# Mutating a minibinder against an Alistipes lipocalin-like protein

The binder covered a patch of loops and strands on its target, a lipocalin-like domain-containing protein from Alistipes. One part of the patch offered methionine, leucine and tyrosine side chains, and another offered arginine and glutamate.

Target sequence: MRKFCFAAFAAVLIGTTACTPKAPEQFTGKIVDGTMNTVTVESPADGRRVTFTTEDADMQEAYGLLLGNTATVTYRGKLGETTPALKVVTDPAYVTAIGRWVEPNPIDPEQEQGIEIRVNGVAASINMLTLRYEAWELAPEGDRIILSGVSEGSGGPYPFEQTAEIIEMDGKPALKIDAVVLTKKDLI

Starting binder, 65 residues: MKKKVTVEATFEIEDLENGTLTLEKDGNKVEFKLKNGWLYVLVDDEPVAIIKVKDKKMSIFLSIE

Predicted complex (target, then binder):
Amino acid sequence: MRKFCFAAFAAVLIGTTACTPKAPEQFTGKIVDGTMNTVTVESPADGRRVTFTTEDADMQEAYGLLLGNTATVTYRGKLGETTPALKVVTDPAYVTAIGRWVEPNPIDPEQEQGIEIRVNGVAASINMLTLRYEAWELAPEGDRIILSGVSEGSGGPYPFEQTAEIIEMDGKPALKIDAVVLTKKDLI
Amino acid sequence: MKKKVTVEATFEIEDLENGTLTLEKDGNKVEFKLKNGWLYVLVDDEPVAIIKVKDKKMSIFLSIE
Repeated sequence: MRKFCFAAFAAVLIGTTACTPKAPEQFTGKIVDGTMNTVTVESPADGRRVTFTTEDADMQEAYGLLLGNTATVTYRGKLGETTPALKVVTDPAYVTAIGRWVEPNPIDPEQEQGIEIRVNGVAASINMLTLRYEAWELAPEGDRIILSGVSEGSGGPYPFEQTAEIIEMDGKPALKIDAVVLTKKDLI
Repeated sequence: MKKKVTVEATFEIEDLENGTLTLEKDGNKVEFKLKNGWLYVLVDDEPVAIIKVKDKKMSIFLSIE
């Protein structure tokens, strides 16, 4: 525990000899579980799981609490069996990525083909002949995702990895992979 | 608690303002609840997704394993 003073906030605390309150701390990891008023986050560094209560948290930037989404949780004091969250932050791109991204099949345009992006980093192919998508994750730089799987084309199978960019076309999300643009399937 | 379900629904947010949308998929109960600007998706009474509402209409496709 550091002694005292945060210069950025502590201007109003000048002149006290008492130790200052503990600074808020952050816990970052993947969401692995939740209830109506808790979220459980697992650290990638050591696999530690912490359950945070959310009823009093600032949730303005939490966008989506989904399995496998990375959350940064602000708290004070020591981590316990449950710990009250002060704030929860997630990347909204994770929510945007979840779902079906499609194009007309080049050989049979009445059929669709593309990529299904699921929670927990799971991906799957939609009517693809050679590319079998298996996994995805958000790239560190926003609005990009990293897709991976196995190409079953000639000479295969070969592992592959692609970087995709979430873009906007005609006011709707689209997924760009090299020259291919997939649109998010919509049931409205 | 392994849940193997695909949730697919399209709805207007106003239809949830006074109630819960409930459906059954592959032996699982699926519920959509609106609370304080958040959509809760529950499978067999467990939340599997909590999503900030942005629009008057939502189209959800979640595959959970």

The binder's fifth strand made backbone hydrogen bonds with target Tyr63 and Leu65, while its sixth met target Arg100, Glu116 and Arg118. All structures and changes in binding were computed, not measured. Each variant was built on, and compared with, the best design so far, called the template.

## Variant 1

Carrying p.Thr10Ile/p.Ala49Val/p.Ser63Asp, the complex was predicted to be far less stable than the template's. Binder Ala49 had rested on target Leu66, and binder Ser63 had hydrogen-bonded to target Arg118, while position 10 had no steady contact. The variant could not be placed reliably, so crowding by the branched valine was only a possibility.

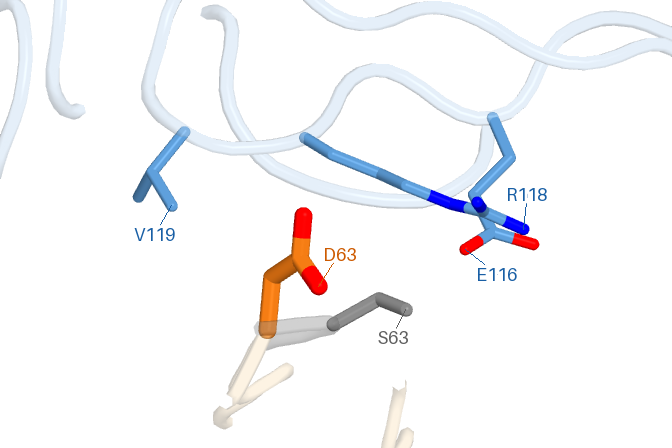
The p.Ser63Asp mutation, laid onto the template's pose, with the old side chain gray, the new one orange, and target Glu116, Arg118 and Val119 blue. Each close-up shows one of several predicted models, with close polar atoms joined by dashes; the text goes by what most predictions agree on, which may be fewer bonds.

## Variant 2

Applied to the starting binder, p.Pro47Ile/p.Ile51Phe/p.Lys52Leu yielded a far looser predicted binder. Binder Pro47 had touched target Thr35 and Met36, and binder Ile51 had only grazed the surface. Leucine could not reproduce the side-chain hydrogen bond from binder Lys52 to the backbone of target Gln60, but without a dependable pose the cause stayed open.

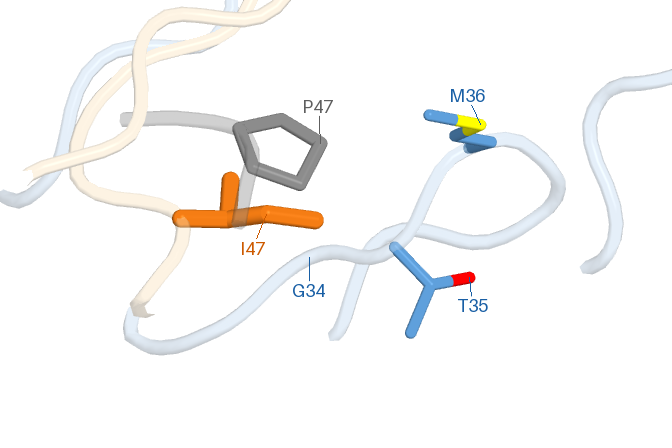
The p.Pro47Ile mutation beside target Gly34, Thr35 and Met36.

## Variant 3

In the starting binder, p.Pro47Phe/p.Lys52Pro/p.Phe61Tyr greatly boosted predicted binding, and this variant became the template. The pose shifted. Where the old proline had met target Thr35 and Met36, binder Phe47 lay against target Ile31, Asp33, Gly34, Leu66 and Leu67, a largely nonpolar surface suited to a broad ring. Binder Tyr61 retained contact with target Arg100 and Glu116, reached Gly99 and Asp186, and added a hydrogen bond to Glu116.

Binder Pro52 still touched target Tyr63 but lost the lysine's hydrogen bonds. Elsewhere, binder Lys4 gained a salt bridge to target Glu116, though close to the like-charged Arg118, and binder Trp38 left target Tyr63. The aromatic contacts plausibly outweighed the losses, but no mutation was tested alone.

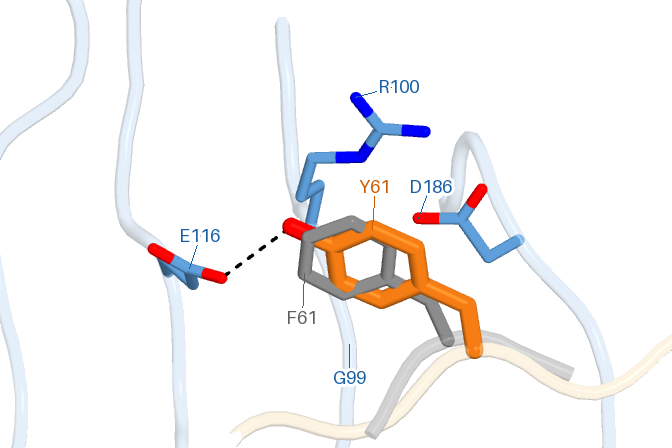
The p.Phe61Tyr mutation among target Gly99, Arg100, Glu116 and Asp186.

## Variant 4

With p.Phe47Leu/p.Ile51Arg/p.Tyr61Ala, the modelled complex appeared far less stable than the template's. Both aromatic rings were gone, and a charge replaced a side chain that had brushed target Leu66. Any of these might have hurt, and no trustworthy pose emerged to separate them.

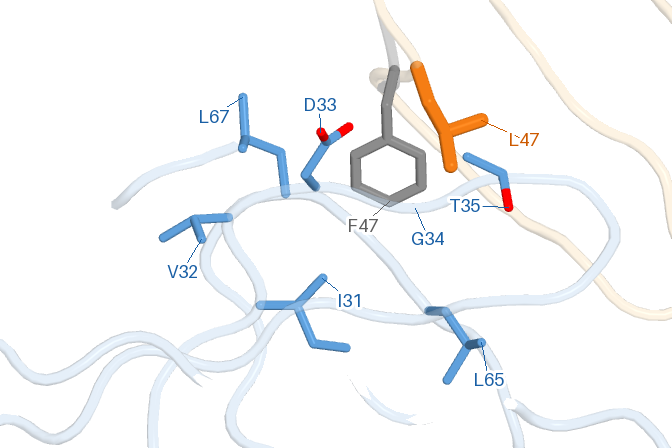
The p.Phe47Leu mutation, laid onto the template's pose, near target Ile31, Asp33, Gly34 and Leu67.

## Variant 5

Introducing p.Phe47Leu/p.Ile51Leu/p.Tyr61Arg gave a binder predicted to hold far more loosely, and its placement was uncertain. Leucine may have covered less of the surface around target Gly34 than phenylalanine had. Arginine at binder position 61 could in principle pair with target Glu116, but risked repulsion from target Arg100.

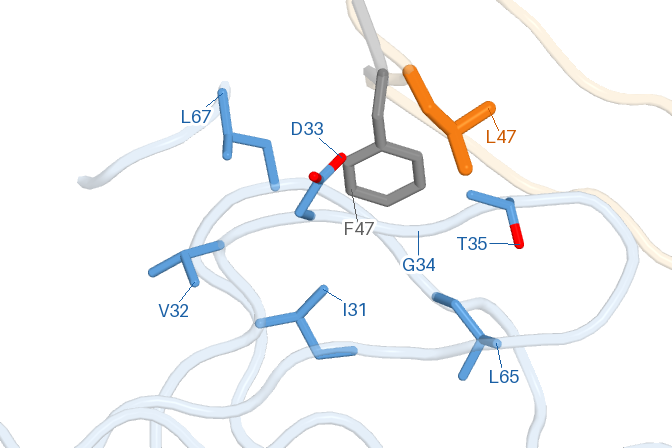
The p.Phe47Leu mutation, superimposed on the template's pose, with target Asp33, Gly34, Leu65 and Leu67.

## Variant 6

In the template, p.Phe47Asn/p.Pro52Lys/p.Tyr61Leu sharply reduced computed binding. Restoring binder Lys52 did not make up for the other mutations. No reliable pose was found, but polar asparagine seemed a poor match for the target's leucines, and binder Leu61 had no hydroxyl to offer target Glu116.

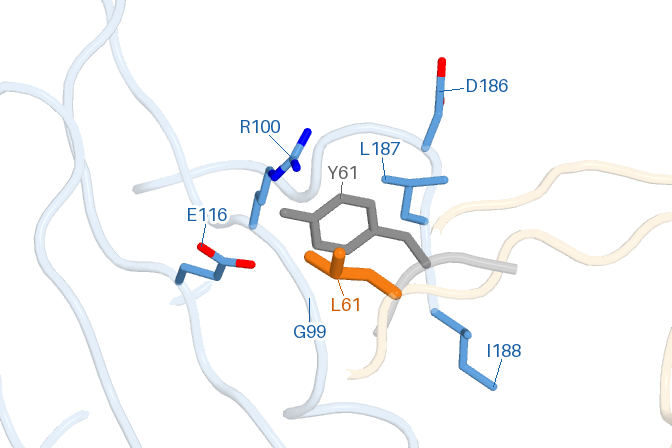
The p.Tyr61Leu mutation near target Arg100, Glu116 and Asp186.

## Variant 7

Carrying p.Lys4Arg/p.Tyr40Phe/p.Leu62Ala, the complex was predicted to be much less stable. Binder Arg4 lost the salt bridge to target Glu116 yet stayed near target Arg118, probably leaving repulsion uncompensated. Binder Phe40 kept target Thr35 and Met36 and added Gly34, while binder Ala62 lost a faint contact with target Ile98. Binder Ser63 also lost its hydrogen bonds to target Glu116 and Val119, suggesting a loosened sixth strand despite new contacts elsewhere.

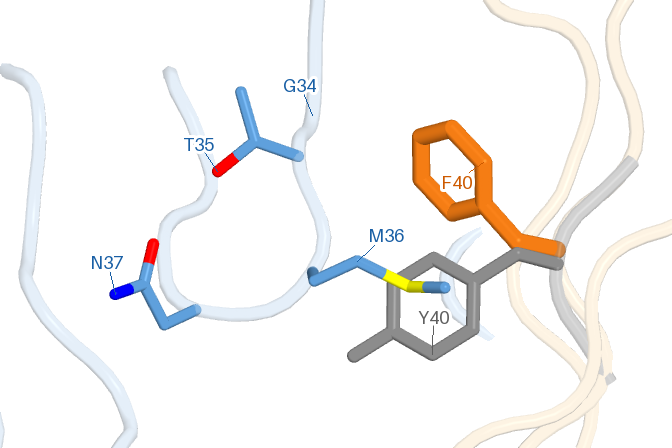
The p.Tyr40Phe mutation beside target Gly34, Thr35, Met36 and Asn37.

## Variant 8

Applied to the template, p.Ile51Val/p.Tyr61Phe/p.Leu62Lys yielded a far weaker predicted binder. The mutations removed the hydroxyl that had bonded to target Glu116 and put a charge where leucine had skimmed target Ile98. Both were plausible costs, although the pose was too uncertain to confirm either.

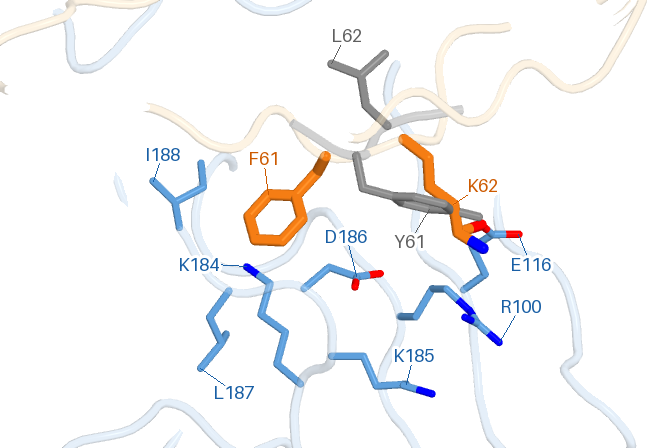
The p.Tyr61Phe/p.Leu62Lys mutations with target Arg100, Glu116 and Lys184 through Ile188.

## Variant 9

In this binder, p.Ile50Thr/p.Tyr61Phe/p.Glu65Met reduced predicted binding. Binder Thr50 kept the backbone bond to target Leu65 but lost Gly34. Binder Phe61 retained most of the ring's contacts without the hydrogen bond to target Glu116, and binder Met65 touched target Val122 without the salt bridge to Arg118. Binder Lys4 lost its salt bridge too. Weaker polar pairing probably outweighed a new hydrogen bond between binder Ser63 and target Arg118.

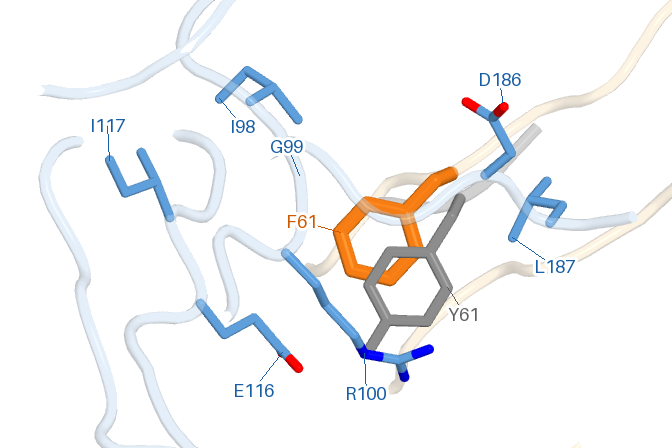
The p.Tyr61Phe mutation among target Gly99, Arg100, Glu116 and Asp186.

## Variant 10

With p.Phe11Leu/p.Ile51Leu/p.Ile64Val, the modelled complex appeared more stable, making this the new template. Whereas isoleucine had barely reached target Leu66, binder Leu51 settled against it and target Ile188, perhaps because leucine branches farther from the backbone. Binder Val64 kept contact with target Val119, binder position 11 remained off the interface, and binder Tyr61 lost target Gly99. Credit could not be assigned, but the presence of binder Leu51 here suggested that variant 5 had suffered from its other mutations.

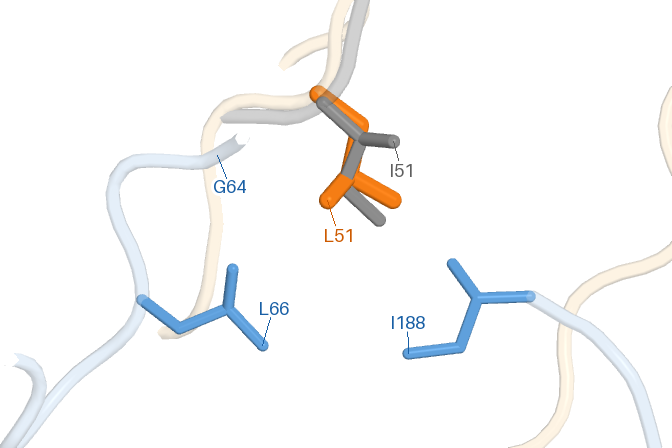
The p.Ile51Leu mutation near target Gly64, Leu66 and Ile188.

## Variant 11

Introducing p.Ala49Ser/p.Leu51Gln/p.Glu65Arg gave a far looser predicted binder, with no credible pose. The binder's nonpolar contacts with target Leu66 at positions 49 and 51 gave way to polar side chains, and the partner of target Arg118 turned positive. Both changes probably mismatched the surface.

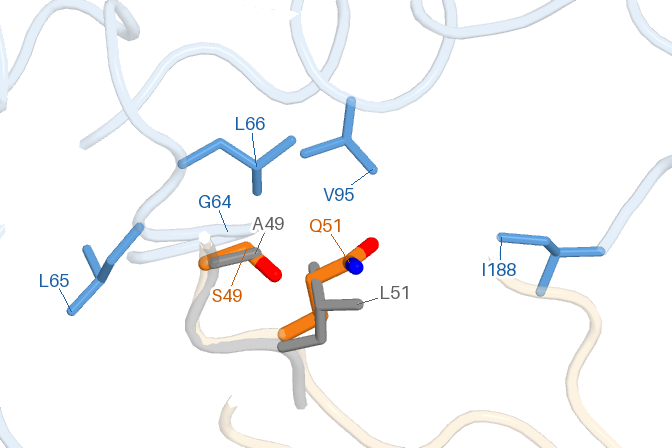
The p.Ala49Ser/p.Leu51Gln mutations with target Leu65, Leu66, Val95 and Ile188.

## Variant 12

In the template, p.Phe47Ile/p.Leu51Ala/p.Leu62Asn greatly reduced computed binding. Binder Phe47 and Leu51 had both leaned on target Leu66, and binder Leu62 had lightly touched target Ile98. Lost nonpolar coverage was a reasonable inference, though the new contacts could not be established.

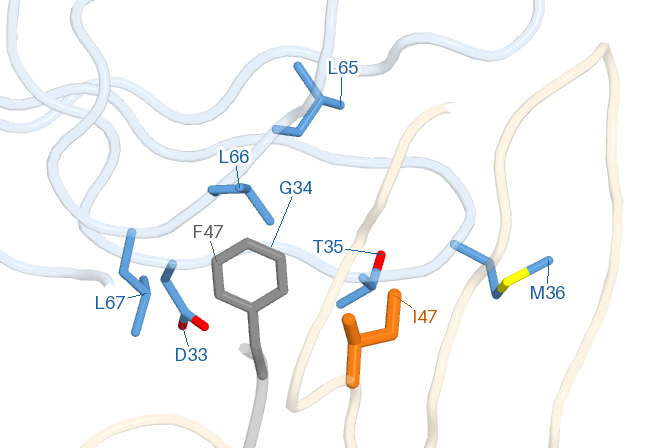
The p.Phe47Ile mutation beside target Asp33, Gly34, Leu66 and Leu67.

## Variant 13

Carrying p.Phe47Val/p.Leu51Ile/p.Tyr61Phe, the complex was predicted to be far less stable, and its geometry was unresolved. Binder Ile51 had been tolerated in earlier templates, so suspicion fell more on losing the ring over target Gly34 and the hydroxyl facing target Glu116.

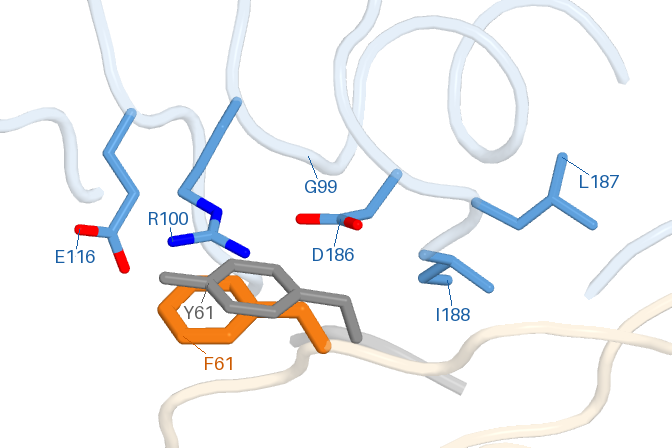
The p.Tyr61Phe mutation near target Arg100, Glu116 and Asp186.

## Variant 14

Applied to the template, p.Tyr40Arg/p.Ala49Glu/p.Glu65Leu yielded a much looser predicted binder. Binder Arg40 still touched target Thr35 and Met36 but lost tyrosine's hydrogen bonds to their backbone. Binder Glu49 set a charge against target Leu66, probably at a cost in desolvation. Binder Leu65 traded the salt bridge with target Arg118 for contact with Val122, and the salt bridge from binder Lys4 also disappeared.

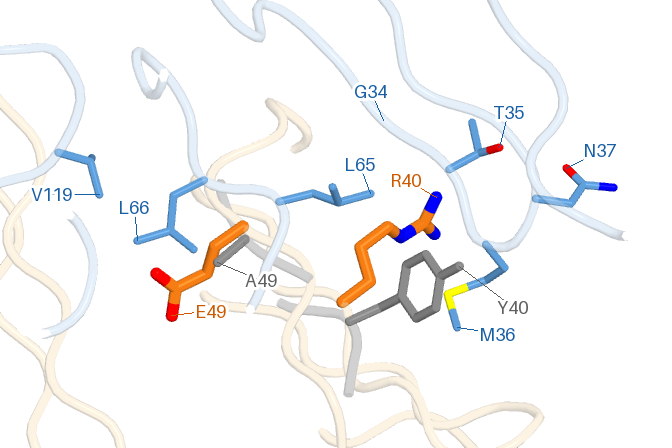
The p.Tyr40Arg/p.Ala49Glu mutations with target Thr35, Met36, Leu65 and Leu66.

## Variant 15

In this binder, p.Lys4Pro/p.Leu34Val/p.Ile50Ala boosted predicted binding, and the mutations were kept. Binder Pro4 stayed against target Arg118 without a like charge, which may have repaid the lost salt bridge to Glu116. Binder Ala50 gave up target Gly34 but preserved the backbone bond to Leu65, and binder position 34 still made no steady contact.

Binder Trp38 and Phe47 now reached target Leu65, possibly using room left by the smaller alanine. Meanwhile, binder Phe47 left target Ile31 and Leu66, and binder Leu51 exchanged target Ile188 for Val95.

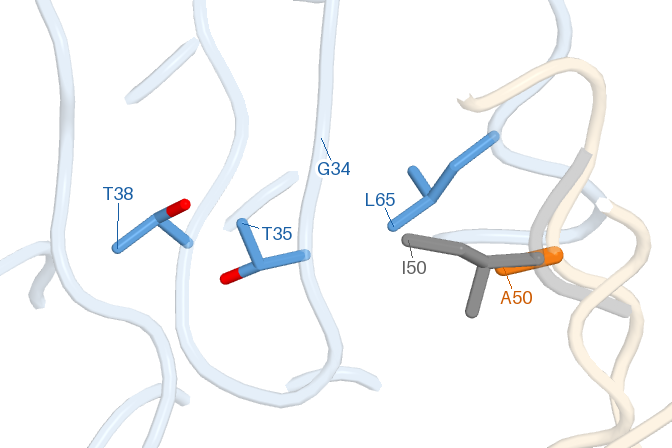
The p.Ile50Ala mutation beside target Gly34, Thr35, Thr38 and Leu65.

## The resulting design and the target's preferences

Variant 15 was the best design, predicted to bind far better than the start. It combined the mutations of variants 3, 10 and 15.

Final sequence: MKKPVTVEATLEIEDLENGTLTLEKDGNKVEFKVKNGWLYVLVDDEFVAALPVKDKKMSIYLSVE

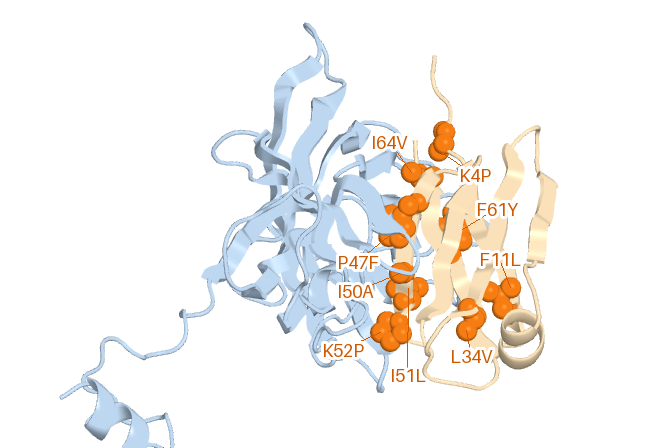
The whole final complex, with the target pale blue, the binder pale orange, and side chains that differ from the start as orange spheres.

Because mutations always came in groups, preferences at single positions remained inferences. The predictions favored backbone pairing of binder positions 48, 50 and 63 with target Leu67, Leu65 and Val119, respectively. They also favored binder Phe47 over the surface around target Gly34, and binder Tyr61 against target Arg100 with a hydrogen bond to Glu116. Every variant that replaced either aromatic fared worse.

On the nonpolar side, the favored binder had small alanines at 49 and 50, leucine at 51, proline at 52, Trp38 against target Met59, and Tyr40 bonded to the backbone of target Met36. On the charged side, binder Glu8 and Glu65 paired with target Arg100 and Arg118, while binder position 4 was neutral. The predictions argued against polar or charged side chains facing target Leu66, added positive charge near target Arg118, and replacing binder Leu62 or Glu65.